# Designing an antibody Fv against the toxin RelE

The target is RelE, the toxin of a bacterial toxin-antitoxin (addiction) module from Desulfitobacteriaceae. The site combines its aromatic-rich N-terminal segment, a short strand and neighbouring helices.

Target sequence: MRFYKGWNIIKIKYKNKKIQKQCTDYCLAKKDFGVQVAEKLFSLIEFINNACNLNDVAVIPTHHLHPLHGARNGEFSLDLGRRLGWRLIVIPLNDEGNKWDTNDISIIYKSTSVILVLEVSNHYE

Starting Fv: VH: QVQLVQSGAEVAKPGTSVKLSCKASGYLFTFAPAQWVKQRPGQGLEWIGTIIRSRGITGYAQKFQGKATLTADKSSKTVYMHLSSLASEDSAVYYCARSLNVQNPSFAYWGQGTSVTVSS VL: DIVMTQSHLSMSTSLGDPVSITCKASQDVLDGIAWYQQKPGQSPRRLIYSADIQSIGVPDRFTGSGAGTDFTFTISSVQAEDLAVYYCQQSYNPPFTFGGGTKLEIK

Backbone model:
């Protein structure tokens, strides 16, 4: 029973059913994003599933985890094939289920236990 | 596009063992959990256990501790279930299934089932 | 272990009618519920996951709802090919326990 303790430390939630299906059905992801992006998306999600916190994700340069700014403040980007221009956009959530009210990235990366997936996008930020 | 193909029907004597296999065809992530399910004739579904080779995880329902042992090859495309000390109550259809990942553990793909008959 | 209870062992309905099958978890499972259809002589097939997400290729008449401990699976207009046993399963924490099943019969 307890052998699954720590099964998943960072919980992943989705903004809507469409993005949830895209991130939980590989055939749909391939259809919508192509095979290369779909493979990177599902591999990135598995990396997050193994991470203790977002620092583990951030220290891998190819992930390129970074905050977005302006109208997208509180949103963060992760690369899904940098030469392809695809990104996974997420909101790290605090213990109340809200955006962090700090801009201290060290606090956000250490303390986030839930991320909200907004979209998979080929739009450059 | 993923198909799970299970090994053929088994007829075994009480007290012996069998090893069932389940091979994925098509593309399957190496991290996809493998699941095993028992269904006795006319009965419901019982979860047996999970193997996630990439994480070094095996886990079993308490009822199947010591009865079932799950293994997988290095690619995780083929998984195995060893059933020991067979008795009449082990006569059932055994399904393998695959989940997407640890956060989505519902059983997305199912094998065709393997019938095990333990006869006196 | 989280016990999953389907209160009806069988239900009988007419073609074209709606039907709802309920499932109760002994503990909060959030949205960690899946619904499977097993037609006679066949393997189970996942129809719904995460309480209300349809699997790809599943007809729109199959829907799921609920959260926490109380879940409902609905067929909006029953078709002849829907003759099957329907199982709920919690997919929240192992052991991933199944409900006892509800057999749908078409009169």
């Amino acid at each position: 029973m307890r052998f699954y303790k720590g099964w998943n430390i960072i919980k992943i939630k989705y903004k809507n059913k469409k993005i949830q299906k895209q991130c939980t059905d590989y055939c749909l992801a391939k259809k919508d994003f192509g095979v290369q992006v779909a493979e990177k998306l599902f591999s990135l999600i598995e990396f997050i599933n193994n991470a203790c916190n977002l620092n583990d994700v951030a220290v891998i340069p190819t992930h390129h985890l970074h905050p977005l700014h302006g109208a997208r403040n509180g949103e963060f980007s992760l690369d899904l094939g940098r030469r392809l221009g695809w990104r996974l956009i997420v909101i790290p959530l605090n213990d109340e289920g809200n955006k962090w009210d700090t801009n201290d990235i060290s606090i956000i990366y250490k303390s986030t236990s839930v991320i909200l997936v907004l979209e998979v996008s080929n739009h450059y930020e | 596009q993923v198909q799970l193909v299970q090994s053929g029907a088994e007829v075994a004597k009480p007290g012996t063992s069998v090893k069932l296999s389940c091979k994925a065809s098509g593309y399957l992530f190496t991290f996809a959990p493998a699941q095993w399910v028992k269904q006795r004739p006319g009965q419901g579904l019982e979860w047996i256990g999970t193997i996630i080779r990439s994480r070094g995880i095996t886990g079993y329902a308490q009822k199947f501790q010591g009865k079932a042992t799950l293994t997988a090859d290095k690619s995780s495309k083929t998984v195995y279930m060893h059933l020991s000390s067979l008795a009449s109550e082990d006569s059932a259809v055994y399904y393998c299934a695959r989940s997407l990942n640890v956060q989505n553990p519902s059983f997305a793909y199912w094998g065709q089932g393997t019938s095990v008959t333990v006869s006196s | 272990d989280i016990v999953m209870t389907q209160s009806h062992l069988s239900m009988s309905t007419s073609l074209g009618d709606p039907v709802s099958i309920t499932c109760k978890a002994s503990q909060d499972v959030l949205d960690g519920i899946a619904w499977y259809q097993q037609k006679p002589g066949q393997s189970p097939r996942r129809l719904i996951y995460s309480a209300d997400i349809q699997s790809i290729g599943v007809p729109d008449r199959f829907t799921g709802s609920g959260a926490g401990t109380d879940f409902t699976f609905t067929i909006s207009s029953v078709q002849a090919e829907d003759l099957a046993v329907y199982y709920c399963q919690q997919s929240y924490n192992p052991p991933f326990t199944f409900g006892g099943g509800t057999k749908l019969e078409i009169k």

All structures and outcomes here are computed rather than measured, with each effect coming from a comparison of predicted interfaces. Binder residues carry H: (heavy) or L: (light), and target residues have no prefix. Numbering is sequential along each chain.

At the start, the heavy chain covers Y4, W7, Y26 and the helix face from F42 to N49, while H:Q103 hydrogen-bonds to the backbone of I10 and I12. The light chain lies along K17 to D25. Each new design is made from, and compared with, the best so far, called the working design.

## Design 1: H:L100F/L:D52N

H:L100 in CDR-H3 rests against T24 and F42, and L:D52 in CDR-L2 forms a salt bridge with K17. With phenylalanine and asparagine in their places, the Fv is predicted to bind far worse. No reliable pose emerges. The ring may crowd a space that fits leucine, and the neutral amide gives up the charge pairing, but either swap could be responsible.

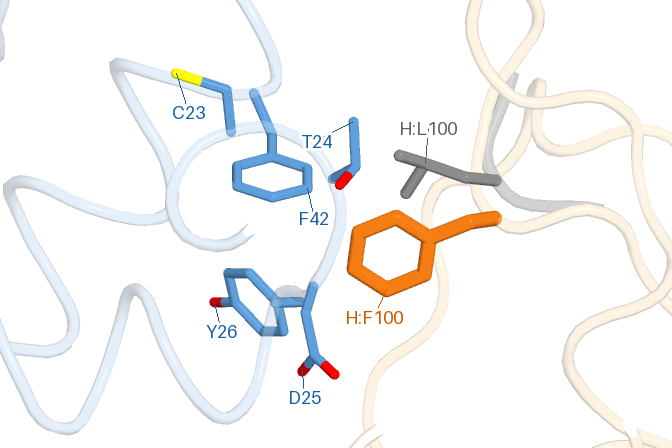
H:L100F laid onto the earlier pose, with the old side chain gray, the new one orange and target residues, including T24, Y26 and F42, blue. Only one of the repeated predictions is pictured each time, with dashes for its possible hydrogen bonds; the text follows the consensus of the predictions, so the two can differ.

## Design 2: H:T58I

Isoleucine replaces H:T58, a CDR-H2 residue that only grazes F3. Predicted affinity decreases sharply, and the Fv can no longer be placed with confidence. So marginal a contact does not explain the loss, although the hydroxyl might help support the loop.

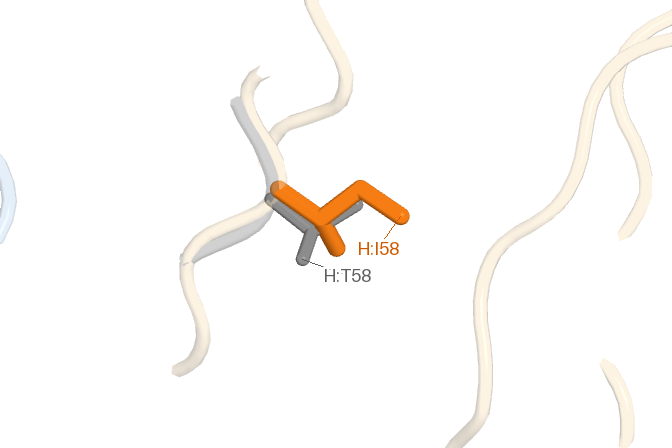
H:T58I laid onto the earlier pose, with no target residue near enough to draw.

## Design 3: L:N93S

L:N93 in CDR-L3, which has no lasting contact with the target, becomes serine. This design is expected to be a much weaker binder. Its placement is uncertain, and the contacts offer no reason why.

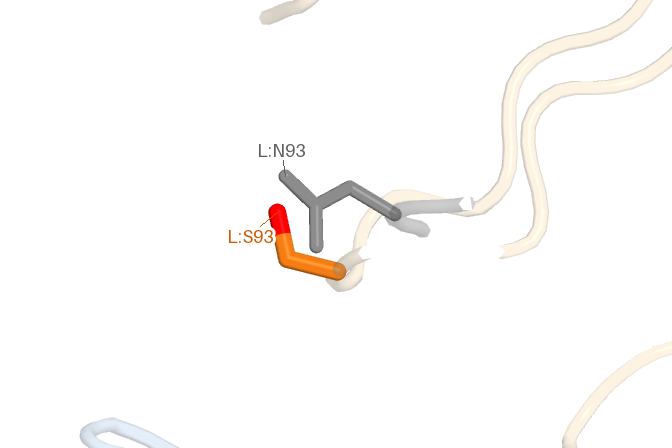
L:N93S, with no target residue in drawing range.

## Design 4: H:R55Y/L:P94L

H:R55 in CDR-H2 pairs with E46 and hydrogen-bonds to the backbone of W7 and N49, while L:P94 in CDR-L3 lies against Y4. Swapping them to tyrosine and leucine is predicted to be strongly deleterious, leaving no trustworthy pose. Tyrosine lacks arginine's charge and spread of hydrogen-bond donors, and removing proline may loosen CDR-L3. These possible costs cannot be separated here.

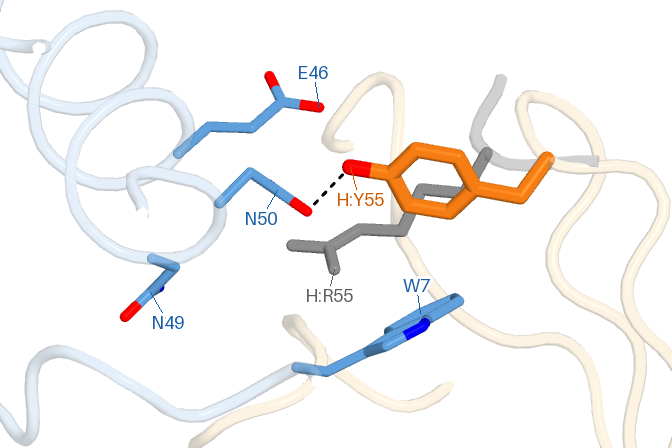
H:R55Y beside target W7, E46, N49 and N50.

## Design 5: H:F31H/L:I53L

Histidine replaces H:F31, which leans on E46 from CDR-H1, and leucine replaces L:I53, which meets K17, Q20 and K21 from CDR-L2. The pair is far inferior by the score, and the complex is too uncertain to read. A more polar ring or a differently branched side chain could each disturb packing.

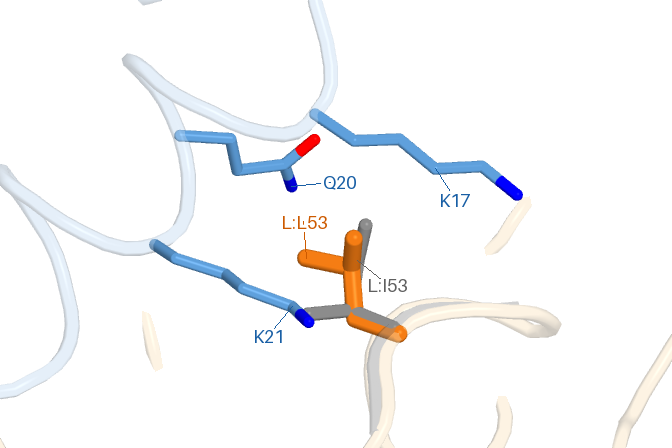
L:I53L laid onto the earlier pose, near target K17, Q20 and K21.

## Design 6: H:S54G

H:S54 in CDR-H2 makes no persistent target contact. With glycine there, the Fv is predicted to bind much worse and finds no convincing pose. No lost contact accounts for this, though added flexibility might unsettle the neighbouring H:R55.

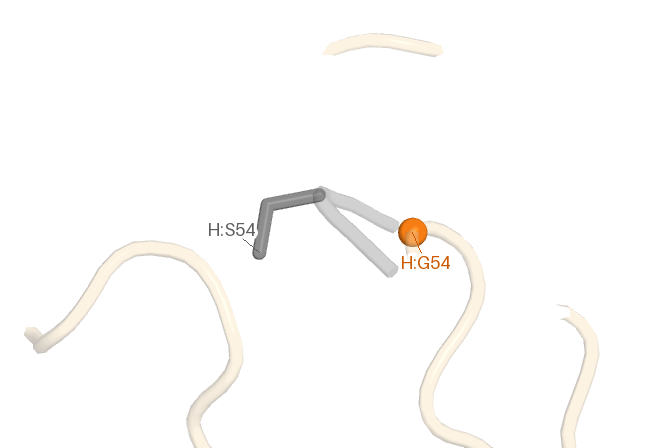
H:S54G, with no target residue close enough to show.

## Design 7: H:I57M/L:Y49A

H:I57 in CDR-H2 sits against Y4, and the framework residue L:Y49 both touches and hydrogen-bonds to T24. When they become methionine and alanine, predicted affinity decreases greatly. The binding geometry is unresolved. Alanine supplies neither ring nor hydroxyl to T24, a plausible cost, but the more flexible methionine may also contribute.

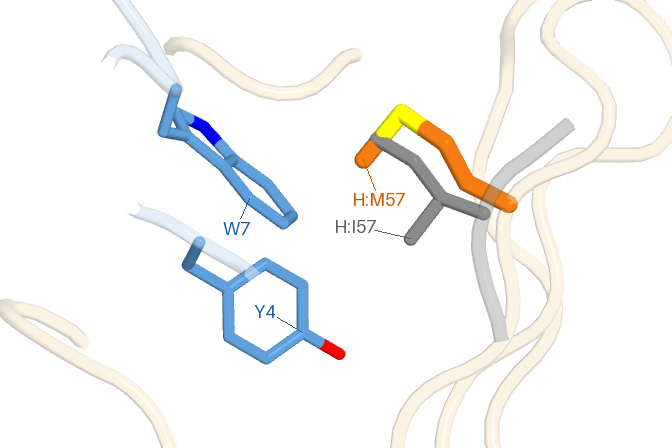
H:I57M laid onto the earlier pose, near target Y4 and W7.

## Design 8: H:I52V/H:V102D

H:I52 in CDR-H2 contacts W7. H:V102 in CDR-H3 lies against W7 and N49, and its backbone hydrogen-bonds to W7. Shortening the first to valine and making the second aspartate is predicted to be highly deleterious. No dependable pose remains. Both swaps could strip nonpolar cover from W7, and a carboxylate is costly to bury.

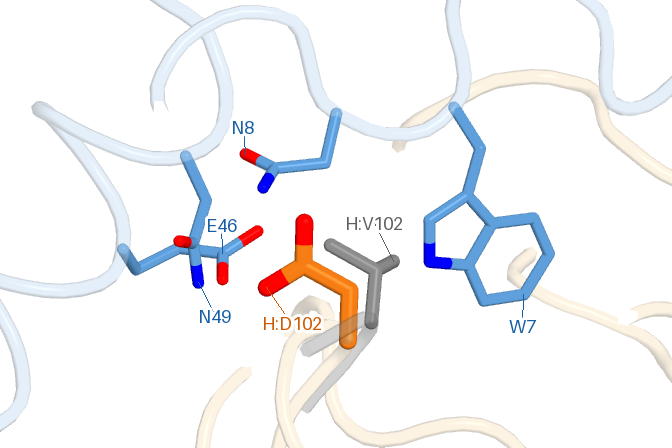
H:V102D laid onto the earlier pose, among target W7, N8, E46 and N49.

## Design 9: H:I52V/H:R55Y

Valine again replaces H:I52 beside W7, now with tyrosine replacing H:R55, the polar partner of W7, E46 and N49. The design is expected to be a far weaker binder and cannot be positioned reliably. The hold of CDR-H2 around W7 may suffer, but neither swap has been seen alone.

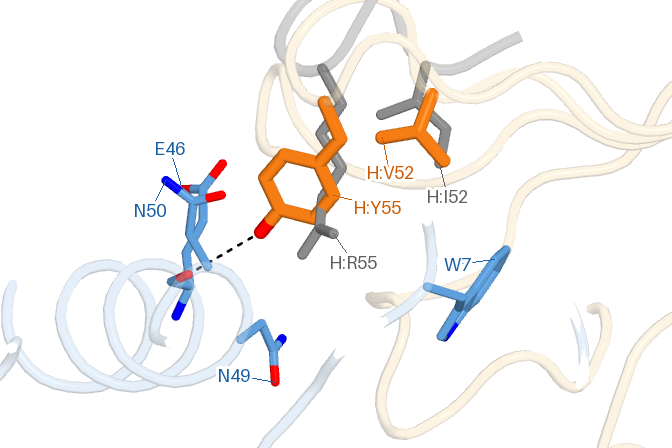
H:I52V/H:R55Y with target W7, E46, N49 and N50.

## Design 10: H:F31S

The ring of H:F31, which rests on E46, gives way to serine. This single swap is far inferior by the score and yields no credible pose. The position probably needs a large nonpolar surface, which would also fit the histidine result in design 5. The starting Fv is still the working design.

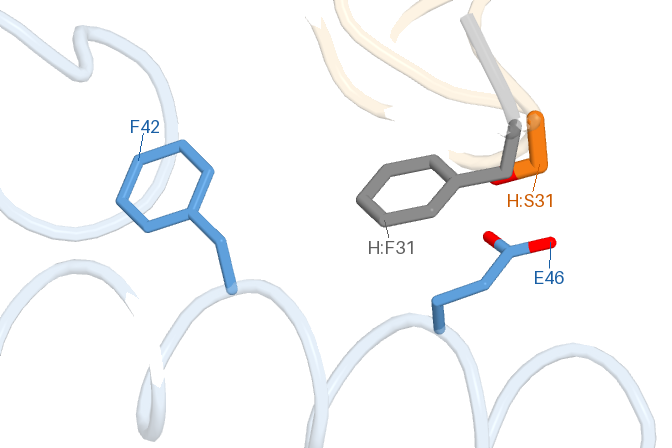
H:F31S laid onto the earlier pose, near target F42 and E46.

## Design 11: L:I56F

L:I56 in CDR-L2 touches D25. With phenylalanine there, the Fv is predicted to bind better and becomes the working design.

The ring keeps D25 and reaches C27 and L28, while the residue's backbone hydrogen-bonds to D25. Elsewhere, the L:Q54 backbone gains a hydrogen bond to K21, and those from H:R55 to N49 and H:V102 to W7 disappear. The likely benefit is that a broad ring covers nonpolar surface that isoleucine leaves exposed.

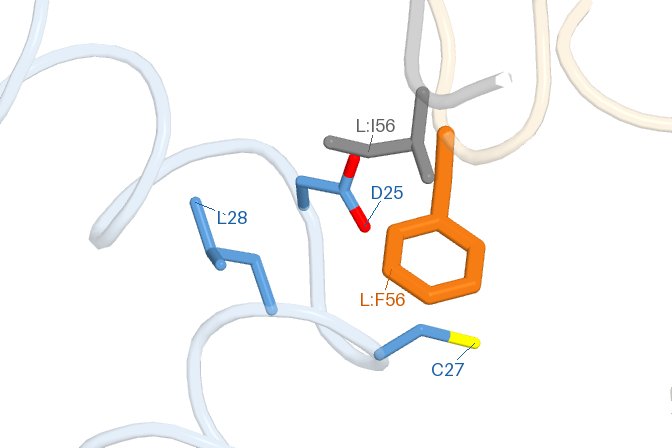
L:I56F with target D25, C27 and L28.

## Design 12: H:V102G/L:F96W

In the working design, H:V102 contacts Y4, N8 and N49, and L:F96 in CDR-L3 meets Y4. Swapping them to glycine and tryptophan is predicted to be strongly deleterious. The glycine only brushes W7, N8, E46 and N49, while the tryptophan lies against W7 instead of Y4. Removing valine probably leaves a gap, though the bulkier L:W96 may also shift the fit.

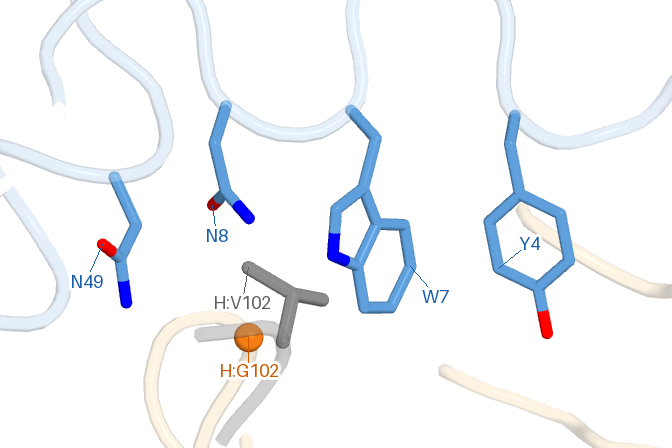
H:V102G among target Y4, W7, N8 and N49.

## Design 13: H:T50S/L:F56T

Serine replaces H:T50 in CDR-H2, now only in faint contact with Y4, and threonine replaces L:F56, which covers D25, C27 and L28. Predicted affinity decreases steeply, with no reliable placement. Threonine is probably too small and polar to cover that patch, but a cost from H:T50S cannot be excluded.

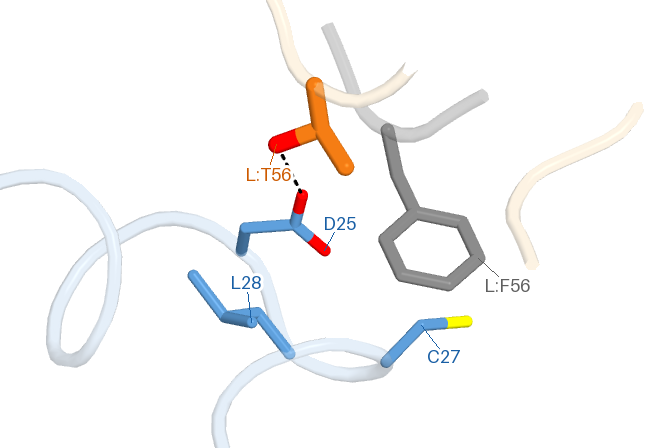
L:F56T with target D25, C27 and L28.

## Design 14: L:I53L/L:P94M

L:I53 lies along K17, Q20 and K21, and L:P94 now touches F3 and Y4. With leucine and methionine, the Fv is superior by the score, and both swaps are carried forward.

Leucine keeps the same partners, and methionine rests on F3. H:Y27 gains a hydrogen bond to S43, H:F31 reaches N50, and H:R55 trades its E46 salt bridge for a bond to the N49 backbone. The L:Q54 bond to K21 is lost. The benefit may come from a resettling of the whole interface, and neither swap can claim it alone. Leucine's acceptance here suggests that H:F31H was the larger problem in design 5, although the backgrounds differ.

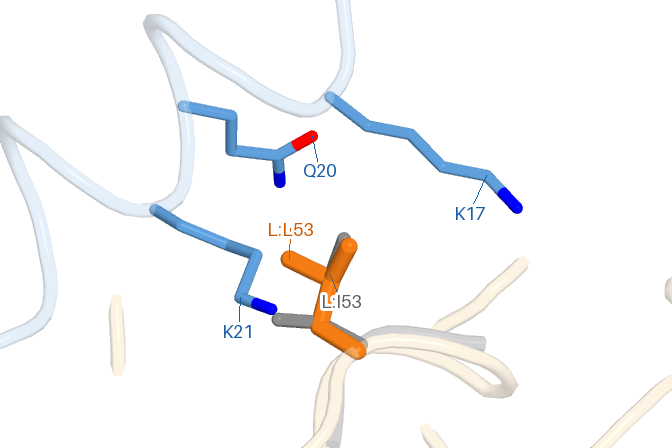
L:I53L beside target K17, Q20 and K21.

## Design 15: H:A108E/L:F56W

H:A108 in CDR-H3 has no stable target contact. L:F56 now lies over C27, L28 and K31, with its backbone bonded to D25. Swapping them to glutamate and tryptophan gives what is expected to be a stronger binder, and this becomes the working design.

Tryptophan covers the same patch without the D25 bond, and glutamate just skims T24. The H:Y27 bond to S43 and the H:N104 contact with T24 drop out. The larger indole plausibly covers L28 and the aliphatic part of K31 more fully, but the glutamate may share the credit.

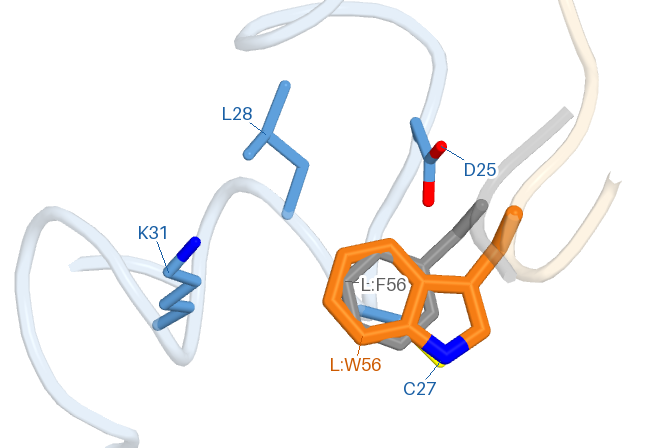
L:F56W with target D25, C27, L28 and K31.

## Design 16: L:M94I

L:M94, which contacts M1 in the working design, becomes isoleucine. The swap is predicted to be neutral, so methionine stays. Isoleucine meets F3 and Y4, while H:V102 and H:P105 lose F3. H:Q103 gains N8, and H:R55 exchanges its N49 backbone bond for the E46 salt bridge. Gains and losses appear to cancel.

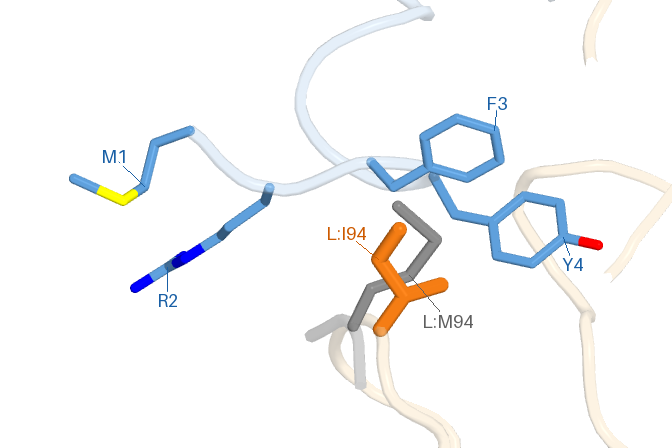
L:M94I with target M1, R2, F3 and Y4.

## Design 17: L:W56I/L:N93D

L:W56, lying over C27, L28 and K31, returns to isoleucine, and L:N93, still without a regular partner, becomes aspartate. The Fv is predicted to bind worse, and neither swap is kept. Isoleucine scarcely reaches D25 and C27, and aspartate only grazes R2, F3 and Y4, although H:R55 gains the E46 salt bridge and H:Q103 settles against N49. Lost aromatic cover is a likely cause, but L:N93 was also sensitive in design 3.

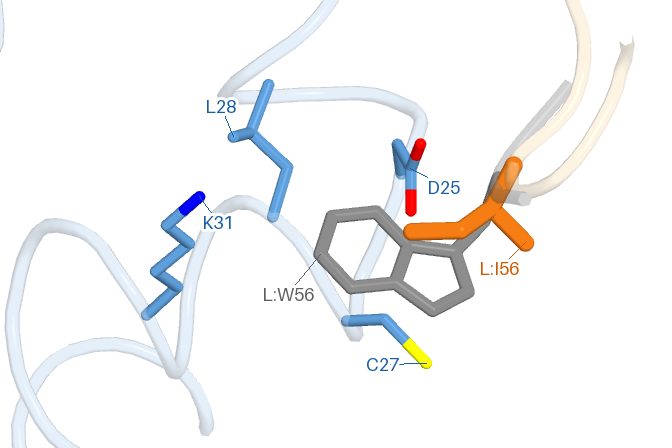
L:W56I with target D25, C27, L28 and K31.

## The final design

Design 15 is the overall best and is predicted to bind far better than the start, with a confidently modelled interface. It carries H:A108E/L:I53L/L:I56W/L:P94M.

Final Fv: VH: QVQLVQSGAEVAKPGTSVKLSCKASGYLFTFAPAQWVKQRPGQGLEWIGTIIRSRGITGYAQKFQGKATLTADKSSKTVYMHLSSLASEDSAVYYCARSLNVQNPSFEYWGQGTSVTVSS VL: DIVMTQSHLSMSTSLGDPVSITCKASQDVLDGIAWYQQKPGQSPRRLIYSADLQSWGVPDRFTGSGAGTDFTFTISSVQAEDLAVYYCQQSYNMPFTFGGGTKLEIK

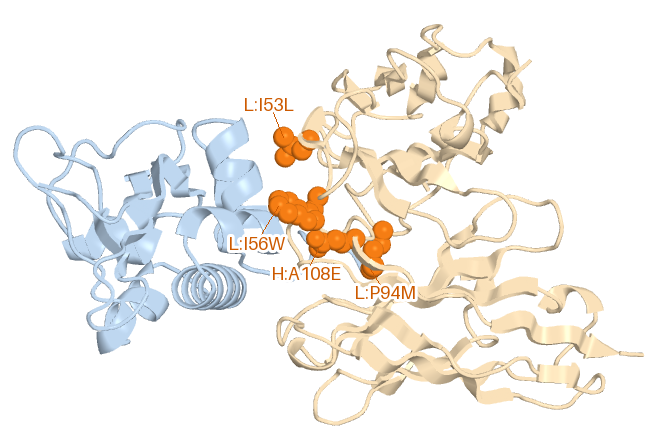
The final complex, with the target pale blue, the binder pale orange and the side chains that differ from the start as orange spheres.

## What RelE wants from a binder

The predictions favor a large aromatic residue at L:56, over C27, L28 and K31. Phenylalanine there is the only predicted gain isolated by a single swap, and tryptophan appears in the best design. Nearby, that design has an aliphatic L:53 along K17, Q20 and K21, an acidic L:D52 paired with K17, and L:Y49 bonded to T24. At L:94, methionine and isoleucine serve about equally against the target's N-terminus.

On the heavy chain, the predictions favor keeping phenylalanine at H:31 against E46, aliphatic side chains at H:100 against T24 and F42 and at H:102 against W7 and N49, and arginine at H:55 as a hydrogen-bond donor near N49 and N50. Of these, only H:31 was swapped alone. H:Y27 and H:F29 on Y26, and H:Q103 along the backbone of I10 and I12, also carry the modelled interface but were never varied.

The predictions argue against shrinking the nonpolar contacts or making them polar. They also disfavor H:S54G, H:T58I and L:N93S, so a loop residue with little target contact should not be assumed free to change.